# Editing a nanobody against a ketosteroid isomerase-like protein

Target, a ketosteroid isomerase-like protein from Actinomycetes: MRRTQTMPASSPEEIPGMIAQAFNTNDPQAMLDLFEPTGVLITPPSGKPVAGIAAVTNELMAMFQVIRSADIEMTSAVRSGDLAMTHADWKLQGVDADGTPVELAGRGTVVSRLQPDATWRIVFDDPVGV

Starting nanobody, numbered sequentially along its chain: QVQLVESGGGLVQAGGSLRLSCTASGRTFSIAYMAWFRQAPGKERDRVSAIVIGIGNTWYHDSVKGRFTISRDNAKNTVYLQMNSLKPEDTAVYYCAADDSWLAYFTGSFDYWGQGTQVTVSS

Predicted starting complex, target first:
């Protein structure tokens, strides 16, 4: 038993809120656990993918060092077979080097896939998509 | 790996306008975040405006909001700073900066810097 609680996504619609909660509790492992092992995080510069557990972990650790909180509101969800596409409006909050609050906002897309255990995991996370 | 060259500085009377350009060359595909900084003599370098590549979010220091506009021409790897209603307080060397990570928006640390271009606003 690695943690007292790990709750996988039971629907694709849960994933945006679980990402936000990972940031709001400073739990990068919770966000990483949402990914398939071969899942892809699409990062700036626009469209360059980061794939595989090591590279995605490295990118998430950097994000969690500087982002303090997130507000993520899902705006749409569509399922087709074992795939789902969700769009969300996100706001990420942190502080700059002078301690001044800063916020970045955007709209992202997540593609998730139904797993054999009936949970859903991220195949692509594109926080700058659309 | 990335070189930034600023242009468009000069002498202008108060109330006038200038447009600064920053052109990136080299491994420009990795650039995720570009910003304009300025430094007046004896002052610290301050961030004036910034743009996140891809999503297009912009940021402005309160002292320039409504007067300055940052924009980008992706085809030319060029970022512009349109400066209107210039004041003597805007006199500074203006620097273009860039980083491979949009997280620089939060950290304020940039890997690439231009040489700077002088803007002088006479009263």
């Amino acid at each position: 038993m690695r943690r007292t609680q790990t709750m996988p996504a039971s629907s694709p619609e849960e994933i945006p809120g679980m990402i936000a909660q990972a940031f709001n509790t400073n739990d990068p492992q919770a966000m990483l656990d949402l990914f398939e092992p071969t899942g892809v995080l699409i990062t700036p510069p626009s469209g360059k993918p980061v794939a595989g557990i090591a590279a995605v972990t490295n990118e998430l650790m950097a994000m969690f060092q500087v982002i303090r909180s997130a507000d993520i509101e899902m705006t749409s969800a569509v399922r087709s077979g074992d795939l789902a596409m969700t769009h969300a409006d996100w706001k990420l909050q942190g502080v700059d080097a002078d301690g001044t609050p800063v916020e970045l906002a955007g709209r992202g897309t997540v593609v998730s896939r139904l797993q054999p255990d009936a949970t859903w995991r991220i195949v692509f996370d594109d926080p700058v998509g659309v | 790996q990335v070189q930034l060259v600023e242009s468009g500085g000069g002498l202008v009377q108060a109330g006038g306008s200038l447009r600064l350009s920053c052109t990136a060359s080299g491994r420009t595909f990795s650039i995720a975040y570009m910003a304009w900084f300025r430094q007046a003599p004896g002052k610290e370098r301050d961030r004036v405006s910034a743009i996140v590549i891809g999503i297009g979010n912009t940021w402005y220091h309160d002292s320039v909001k409504g007067r300055f506009t940052i924009s980008r021409d992706n085809a030319k790897n060029t970022v512009y700073l349109q400066m209107n209603s210039l004041k003597p307080e805007d006199t500074a060397v203006y620097y273009c900066a860039a980083d491979d990570s949009w997280l620089a928006y939060f950290t304020g640390s940039f890997d690439y810097w231009g040489q700077g271009t002088q803007v002088t606003v006479s009263s």

All structures and binding outcomes here come from computation, not from measurement.

## 1. F106W

Put simply, F106W is predicted to make this binder stick to the target less tightly. In the starting design, F106 of CDR3 nestles among target V66, I67, L92, G94, V102 and L104, a largely aliphatic patch well suited to a phenyl ring. With tryptophan, the complex cannot be modelled reliably, so its contacts are unknown. The larger indole may fit the patch poorly. The starting design remains the running best.

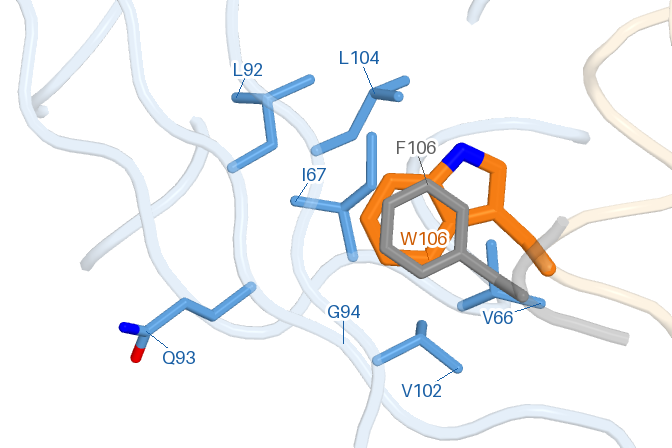
F106W, with the old side chain in gray, the new one in orange, and target residues including V66, I67, L92 and L104 in blue. Dashes in these pictures mark polar contacts in a single prediction; the text follows the consensus of the predictions, so the two can differ.

## 2. D100E

D100E is predicted to be unfavorable for binding. D100 of CDR3 only grazes target P44 and P45, yet the glutamate design has no dependable placement on the target. The edit keeps the charge and adds just a methylene, and such faint contacts do not explain the loss. It is dropped.

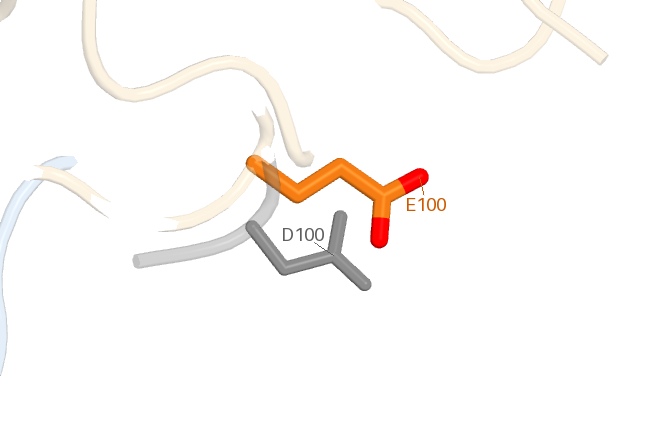
D100E, with no target residue near enough to draw.

## 3. F110N

The binder is changed by F110N, and what follows is a large enhancement of predicted binding. Neither side chain at this CDR3 position keeps contact with the target. The gains appear in CDR2, where binder V52 and I55 now meet target P44, and binder I53 meets target P45. Aliphatic side chains suit these nonpolar proline rings. Replacing the bulky phenyl with a small amide may let the loops settle differently. This design becomes the running best.

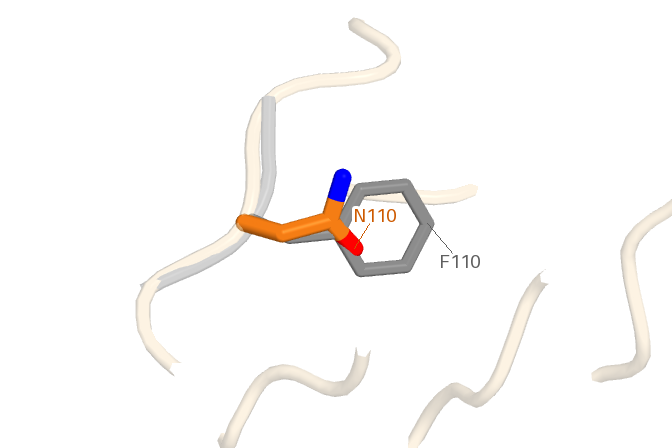
F110N, with no target residue within drawing range.

## 4. V52D and F106M

Together, V52D and F106M are expected to make the binder stick far less tightly. V52 of CDR2 lies against target P44 and L104, while binder F106 covers its hydrophobic patch and target Q93. No trustworthy complex emerges after the edits. Aspartate would bring charge to a nonpolar contact, and methionine would trade a rigid ring for a flexible chain. Either could be responsible, and neither is kept.

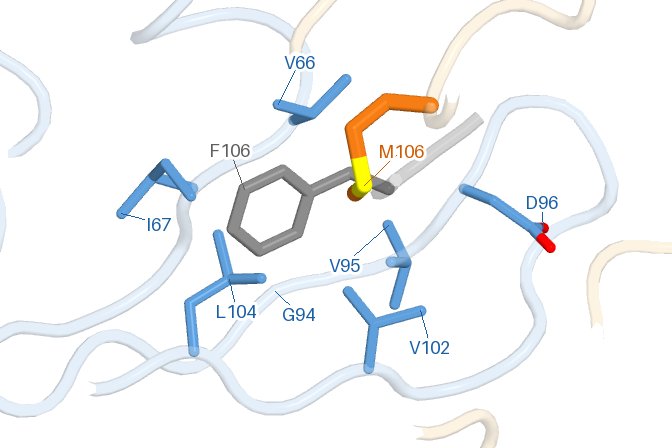
F106M among target residues including V66, I67, V102 and L104.

## 5. D99S

D99S is computed to be about neutral for binding. This CDR3 position has no lasting target contact as aspartate or as serine, so the edit removes a negative charge without making or breaking a direct interaction. The running best still carries F110N alone.

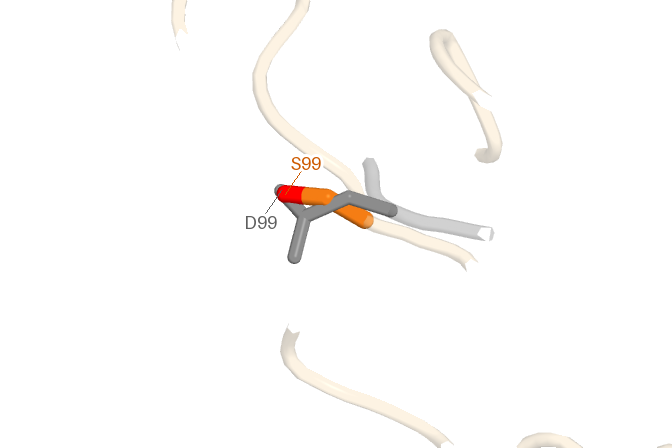
D99S, with no target residue close enough to show.

## 6. Y33E

The edit is Y33E, and the predicted result is enhanced binding. Neither tyrosine nor glutamate at this CDR1 position steadily touches the target. Elsewhere, binder Y105 stops packing against target E103 but keeps its hydrogen bond to that residue's backbone. The contacts do not account for the gain. Y33E joins F110N in the running best.

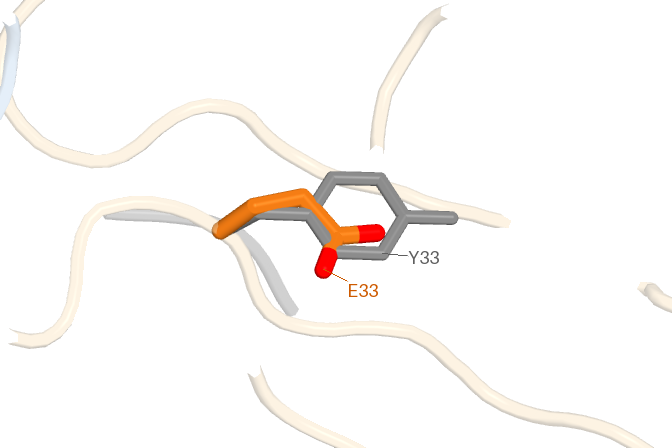
Y33E, with no target residue near enough to appear.

## 7. N57D

Put simply, N57D makes the modelled binder stick far less tightly. N57 of CDR2 rests on target L104, and the aspartate design cannot be placed with confidence. The two side chains are nearly the same size, which suggests that the added negative charge, or the lost amide donor, is poorly tolerated in this particular sequence. The running best is unchanged.

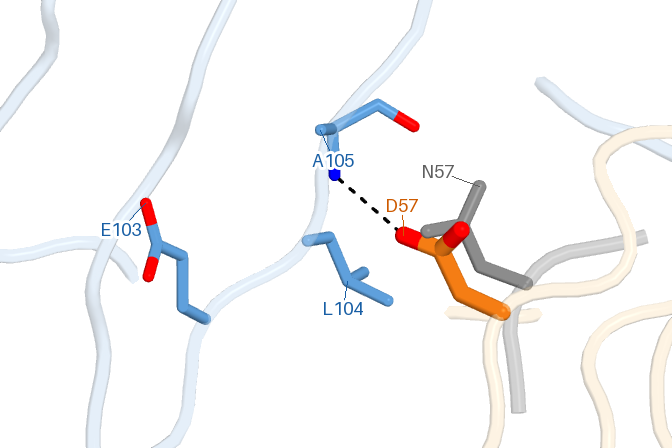
N57D beside target E103, L104 and A105.

## 8. I31G and G54K

The pair I31G and G54K is roughly neutral for predicted binding. In CDR1, glycine gives up the glancing contact of I31 with target P45. In CDR2, lysine reaches target T43, where G54 has no stable partner in the running best.

Binder W102 gains hydrogen bonds to the backbone of target P44 and P45, along with packing against P45. Meanwhile, binder A32 and V52 lose target P44, and binder I53 loses target P45. These shifts around the prolines may cancel out. Neither edit is carried forward.

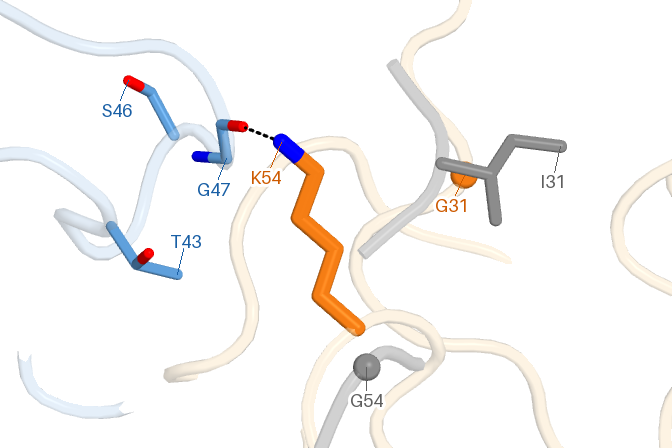
G54K and I31G, with target T43, S46 and G47.

## 9. D100I and Y105R

The binder is changed by D100I and Y105R, both in CDR3. What follows is a severe impairment of predicted binding. Binder D100 has no persistent target contact, but Y105 lies on target V102 and L104 and hydrogen-bonds to the backbone of E103. The edited complex is too uncertain to read. Charged arginine is plausibly a poor substitute for a ring on that nonpolar surface, although D100I may also contribute. Both edits are dropped.

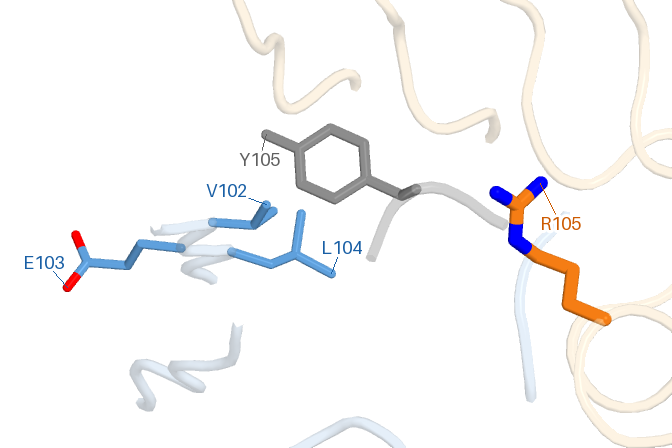
Y105R laid onto the earlier design's pose, with target V102, E103 and L104.

## 10. Y105D

Y105D is predicted to make the binder hold the target far less tightly. No reliable bound arrangement is found, and this time the loss traces to binder position 105 alone. Short, charged aspartate probably cannot cover target V102 and L104 as tyrosine does. It may also forfeit the backbone hydrogen bond to target E103 and be repelled by that residue's carboxylate. Y105 stays.

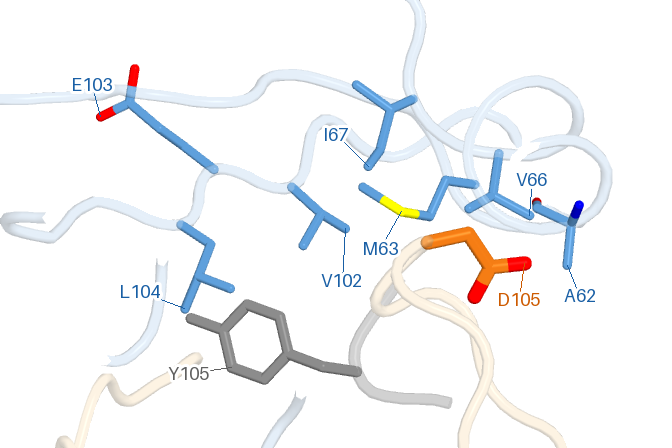
Y105D overlaid on the earlier design's pose, with target residues including V102, E103 and L104.

## 11. F29Y and T107E

F29Y with T107E is computed to be highly unfavorable for binding. F29 of CDR1 just brushes target P45, and T107 of CDR3 leans on V66 in a target helix. Where the new side chains would sit is unresolved. A carboxylate beside valine could be costly, as could the added hydroxyl in CDR1, and the effects cannot be separated. The running best stands.

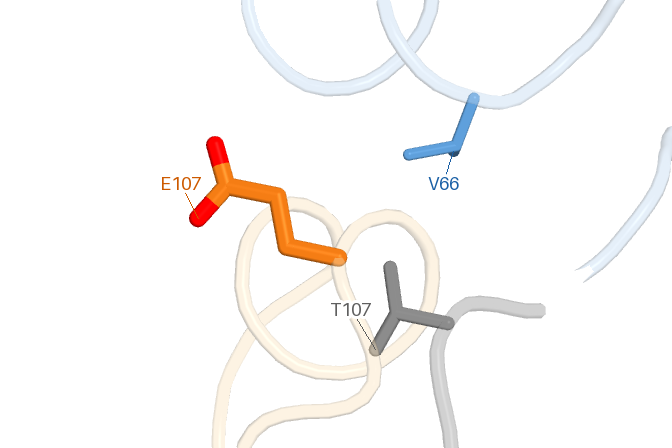
T107E placed on the earlier design's pose, next to target V66.

## 12. L103I and F106G

With L103I and F106G, predicted binding is sharply impaired. In the running best, L103 of CDR3 sits against target helix residues A62, M63 and V66, while binder F106 spans from that helix to the strands bearing target L92, V102 and L104. The edited binder has no credible docked position. Glycine removes the whole bridging side chain, a likely cause, though isoleucine's different branching may matter too. Neither edit is kept.

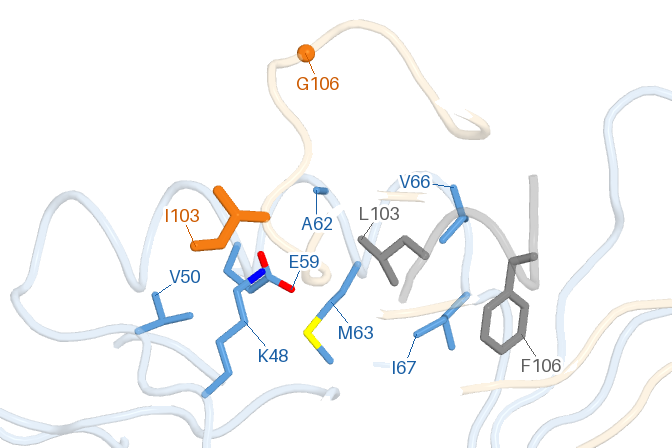
F106G and L103I laid onto the earlier design's pose, with target residues including A62, M63, V66 and I67.

## 13. I31L and L103V

Put simply, I31L and L103V are expected to make the binder stick less tightly. Binder L31 skims target P45 just as isoleucine does. Binder V103 keeps target A62 and V66 but loses M63, and binder A32, V52 and I55 all lose target P44. Valine may be too short for this stretch of helix, but either edit could lie behind the losses at the proline. Both are dropped.

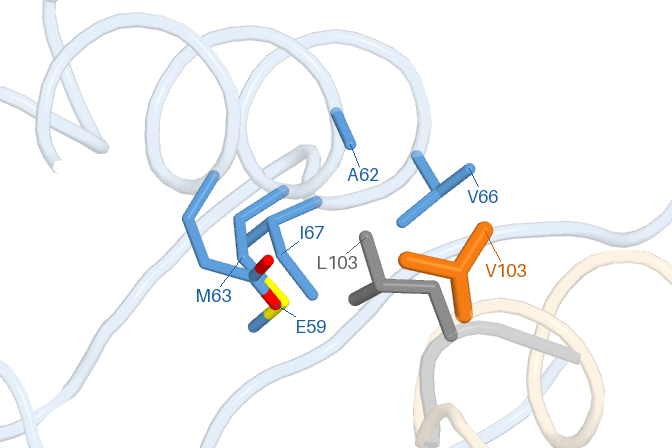
L103V with target E59, A62, M63, V66 and I67.

## 14. Y105D and T107I

Y105D with T107I is strongly unfavorable for predicted binding. The edits replace the CDR3 side chains that meet target V102 to L104 and target V66, respectively, and no convincing complex results. Isoleucine is chemically a reasonable neighbor for valine, but Y105D already causes a large predicted loss alone, so this design says little about T107I. The running best is unchanged.

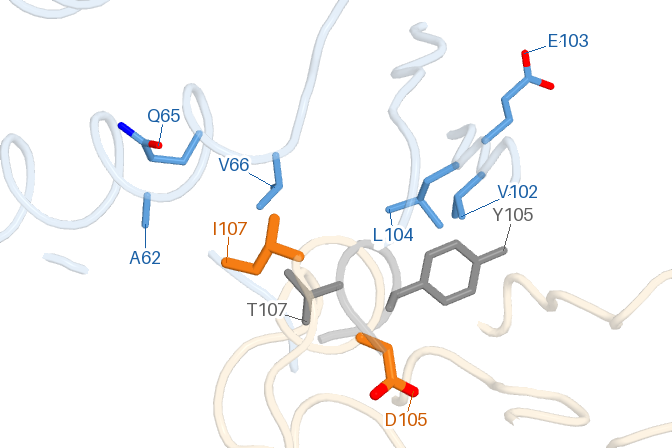
Y105D and T107I overlaid on the earlier design's pose, with target residues including V66, V102, E103 and L104.

## 15. S109A

The binder is changed by S109A, with essentially no net effect on computed binding. Neither serine nor alanine at this CDR3 position stays in touch with the target, so the hydroxyl appears dispensable. The running best keeps S109.

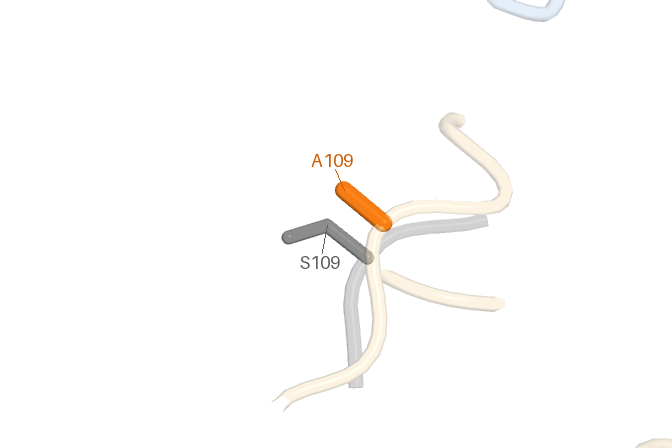
S109A, with no target residue close enough to draw.

## 16. L103F and Y105H

L103F and Y105H are predicted to loosen the binder's hold greatly. The contacts of binder L103 with the target helix and of binder Y105 with target V102 to L104 give way to an uncertain placement. Phenylalanine may crowd the helix, while the smaller, more polar histidine may cover the strand less well. Neither edit is isolated here, and neither is kept.

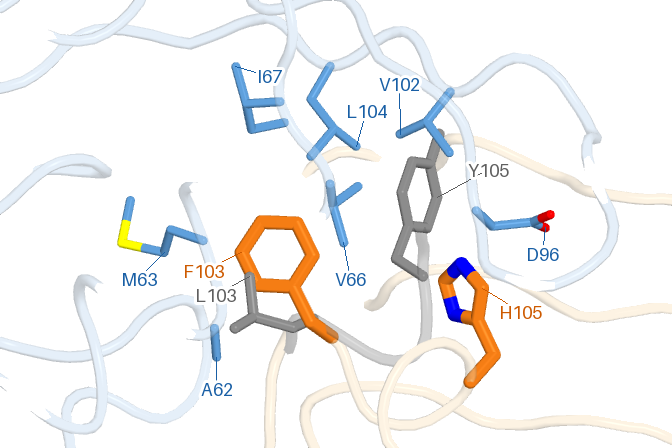
L103F and Y105H, with target residues including A62, M63, V66, V102 and L104.

## 17. N57D and D99S

N57D with D99S is predicted to be favorable for binding. Binder D57 keeps the contact with target L104, extends it to A105, and hydrogen-bonds to the A105 backbone, a natural role for a carboxylate beside a strand. Binder F106 loses its contact with target G94.

In the predictions, N57D alone is far worse (design 7), and D99S is about neutral before Y33E is added (design 5), so the benefit seems to depend on the combination. One possibility is that removing the charge at binder position 99 makes a new one at 57 tolerable. Both edits enter the running best.

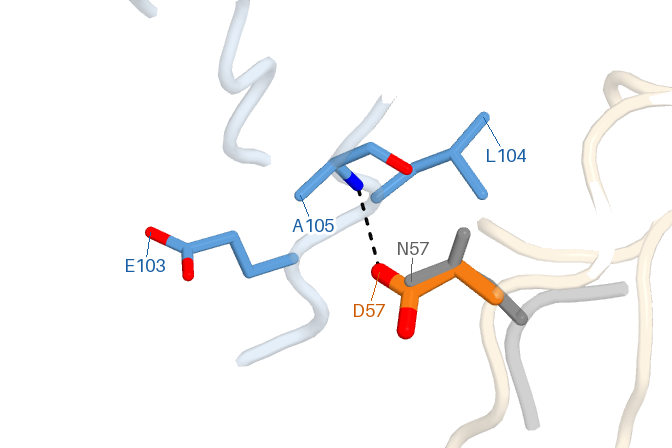
N57D alongside target E103, L104 and A105.

## The resulting design

Design 17 is the best overall. It carries Y33E, N57D, D99S and F110N, has a confidently modelled interface, and is predicted to bind far better than the starting nanobody.

Final sequence: QVQLVESGGGLVQAGGSLRLSCTASGRTFSIAEMAWFRQAPGKERDRVSAIVIGIGDTWYHDSVKGRFTISRDNAKNTVYLQMNSLKPEDTAVYYCAASDSWLAYFTGSNDYWGQGTQVTVSS

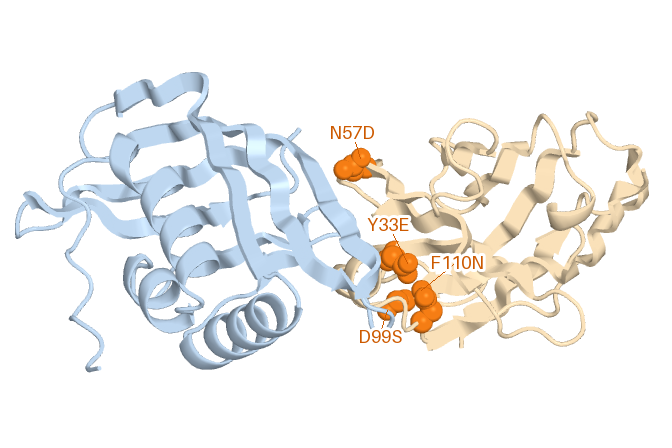
The whole final complex, with the target in pale blue, the binder in pale orange, and the side chains changed by Y33E, N57D, D99S and F110N as orange spheres.

## What this target wants from a binder

The predictions favor a hydrophobic CDR3 fitted between the target's helix and strands. Binder W102 lies against target P44, M63, L92 and L104 and hydrogen-bonds to E59. Binder L103 and T107 rest on the helix, Y105 follows target V102 to L104, and binder F106 bridges the two surfaces. Single edits support phenylalanine over tryptophan at 106 and tyrosine over aspartate at 105. The case for leucine at 103 and threonine at 107 rests on paired edits.

Around target P44 and P45, the favored design uses aliphatic side chains at binder A32, V52, I53 and I55. Hydrogen bonds from CDR2 go to the target's backbone: binder G54 to P45, binder W59 to P101, and binder D57 to A105. That aspartate is favored only alongside serine at binder position 99.

Outside the direct contacts, the predictions prefer asparagine at binder position 110 and glutamate at 33 to the original aromatic residues. They argue against lengthening binder D100 to glutamate, resizing the CDR3 side chains that carry the interface, or adding charge at binder position 105. With less certainty, because the edits are paired, they also disfavor acidic side chains at binder positions 52 and 107.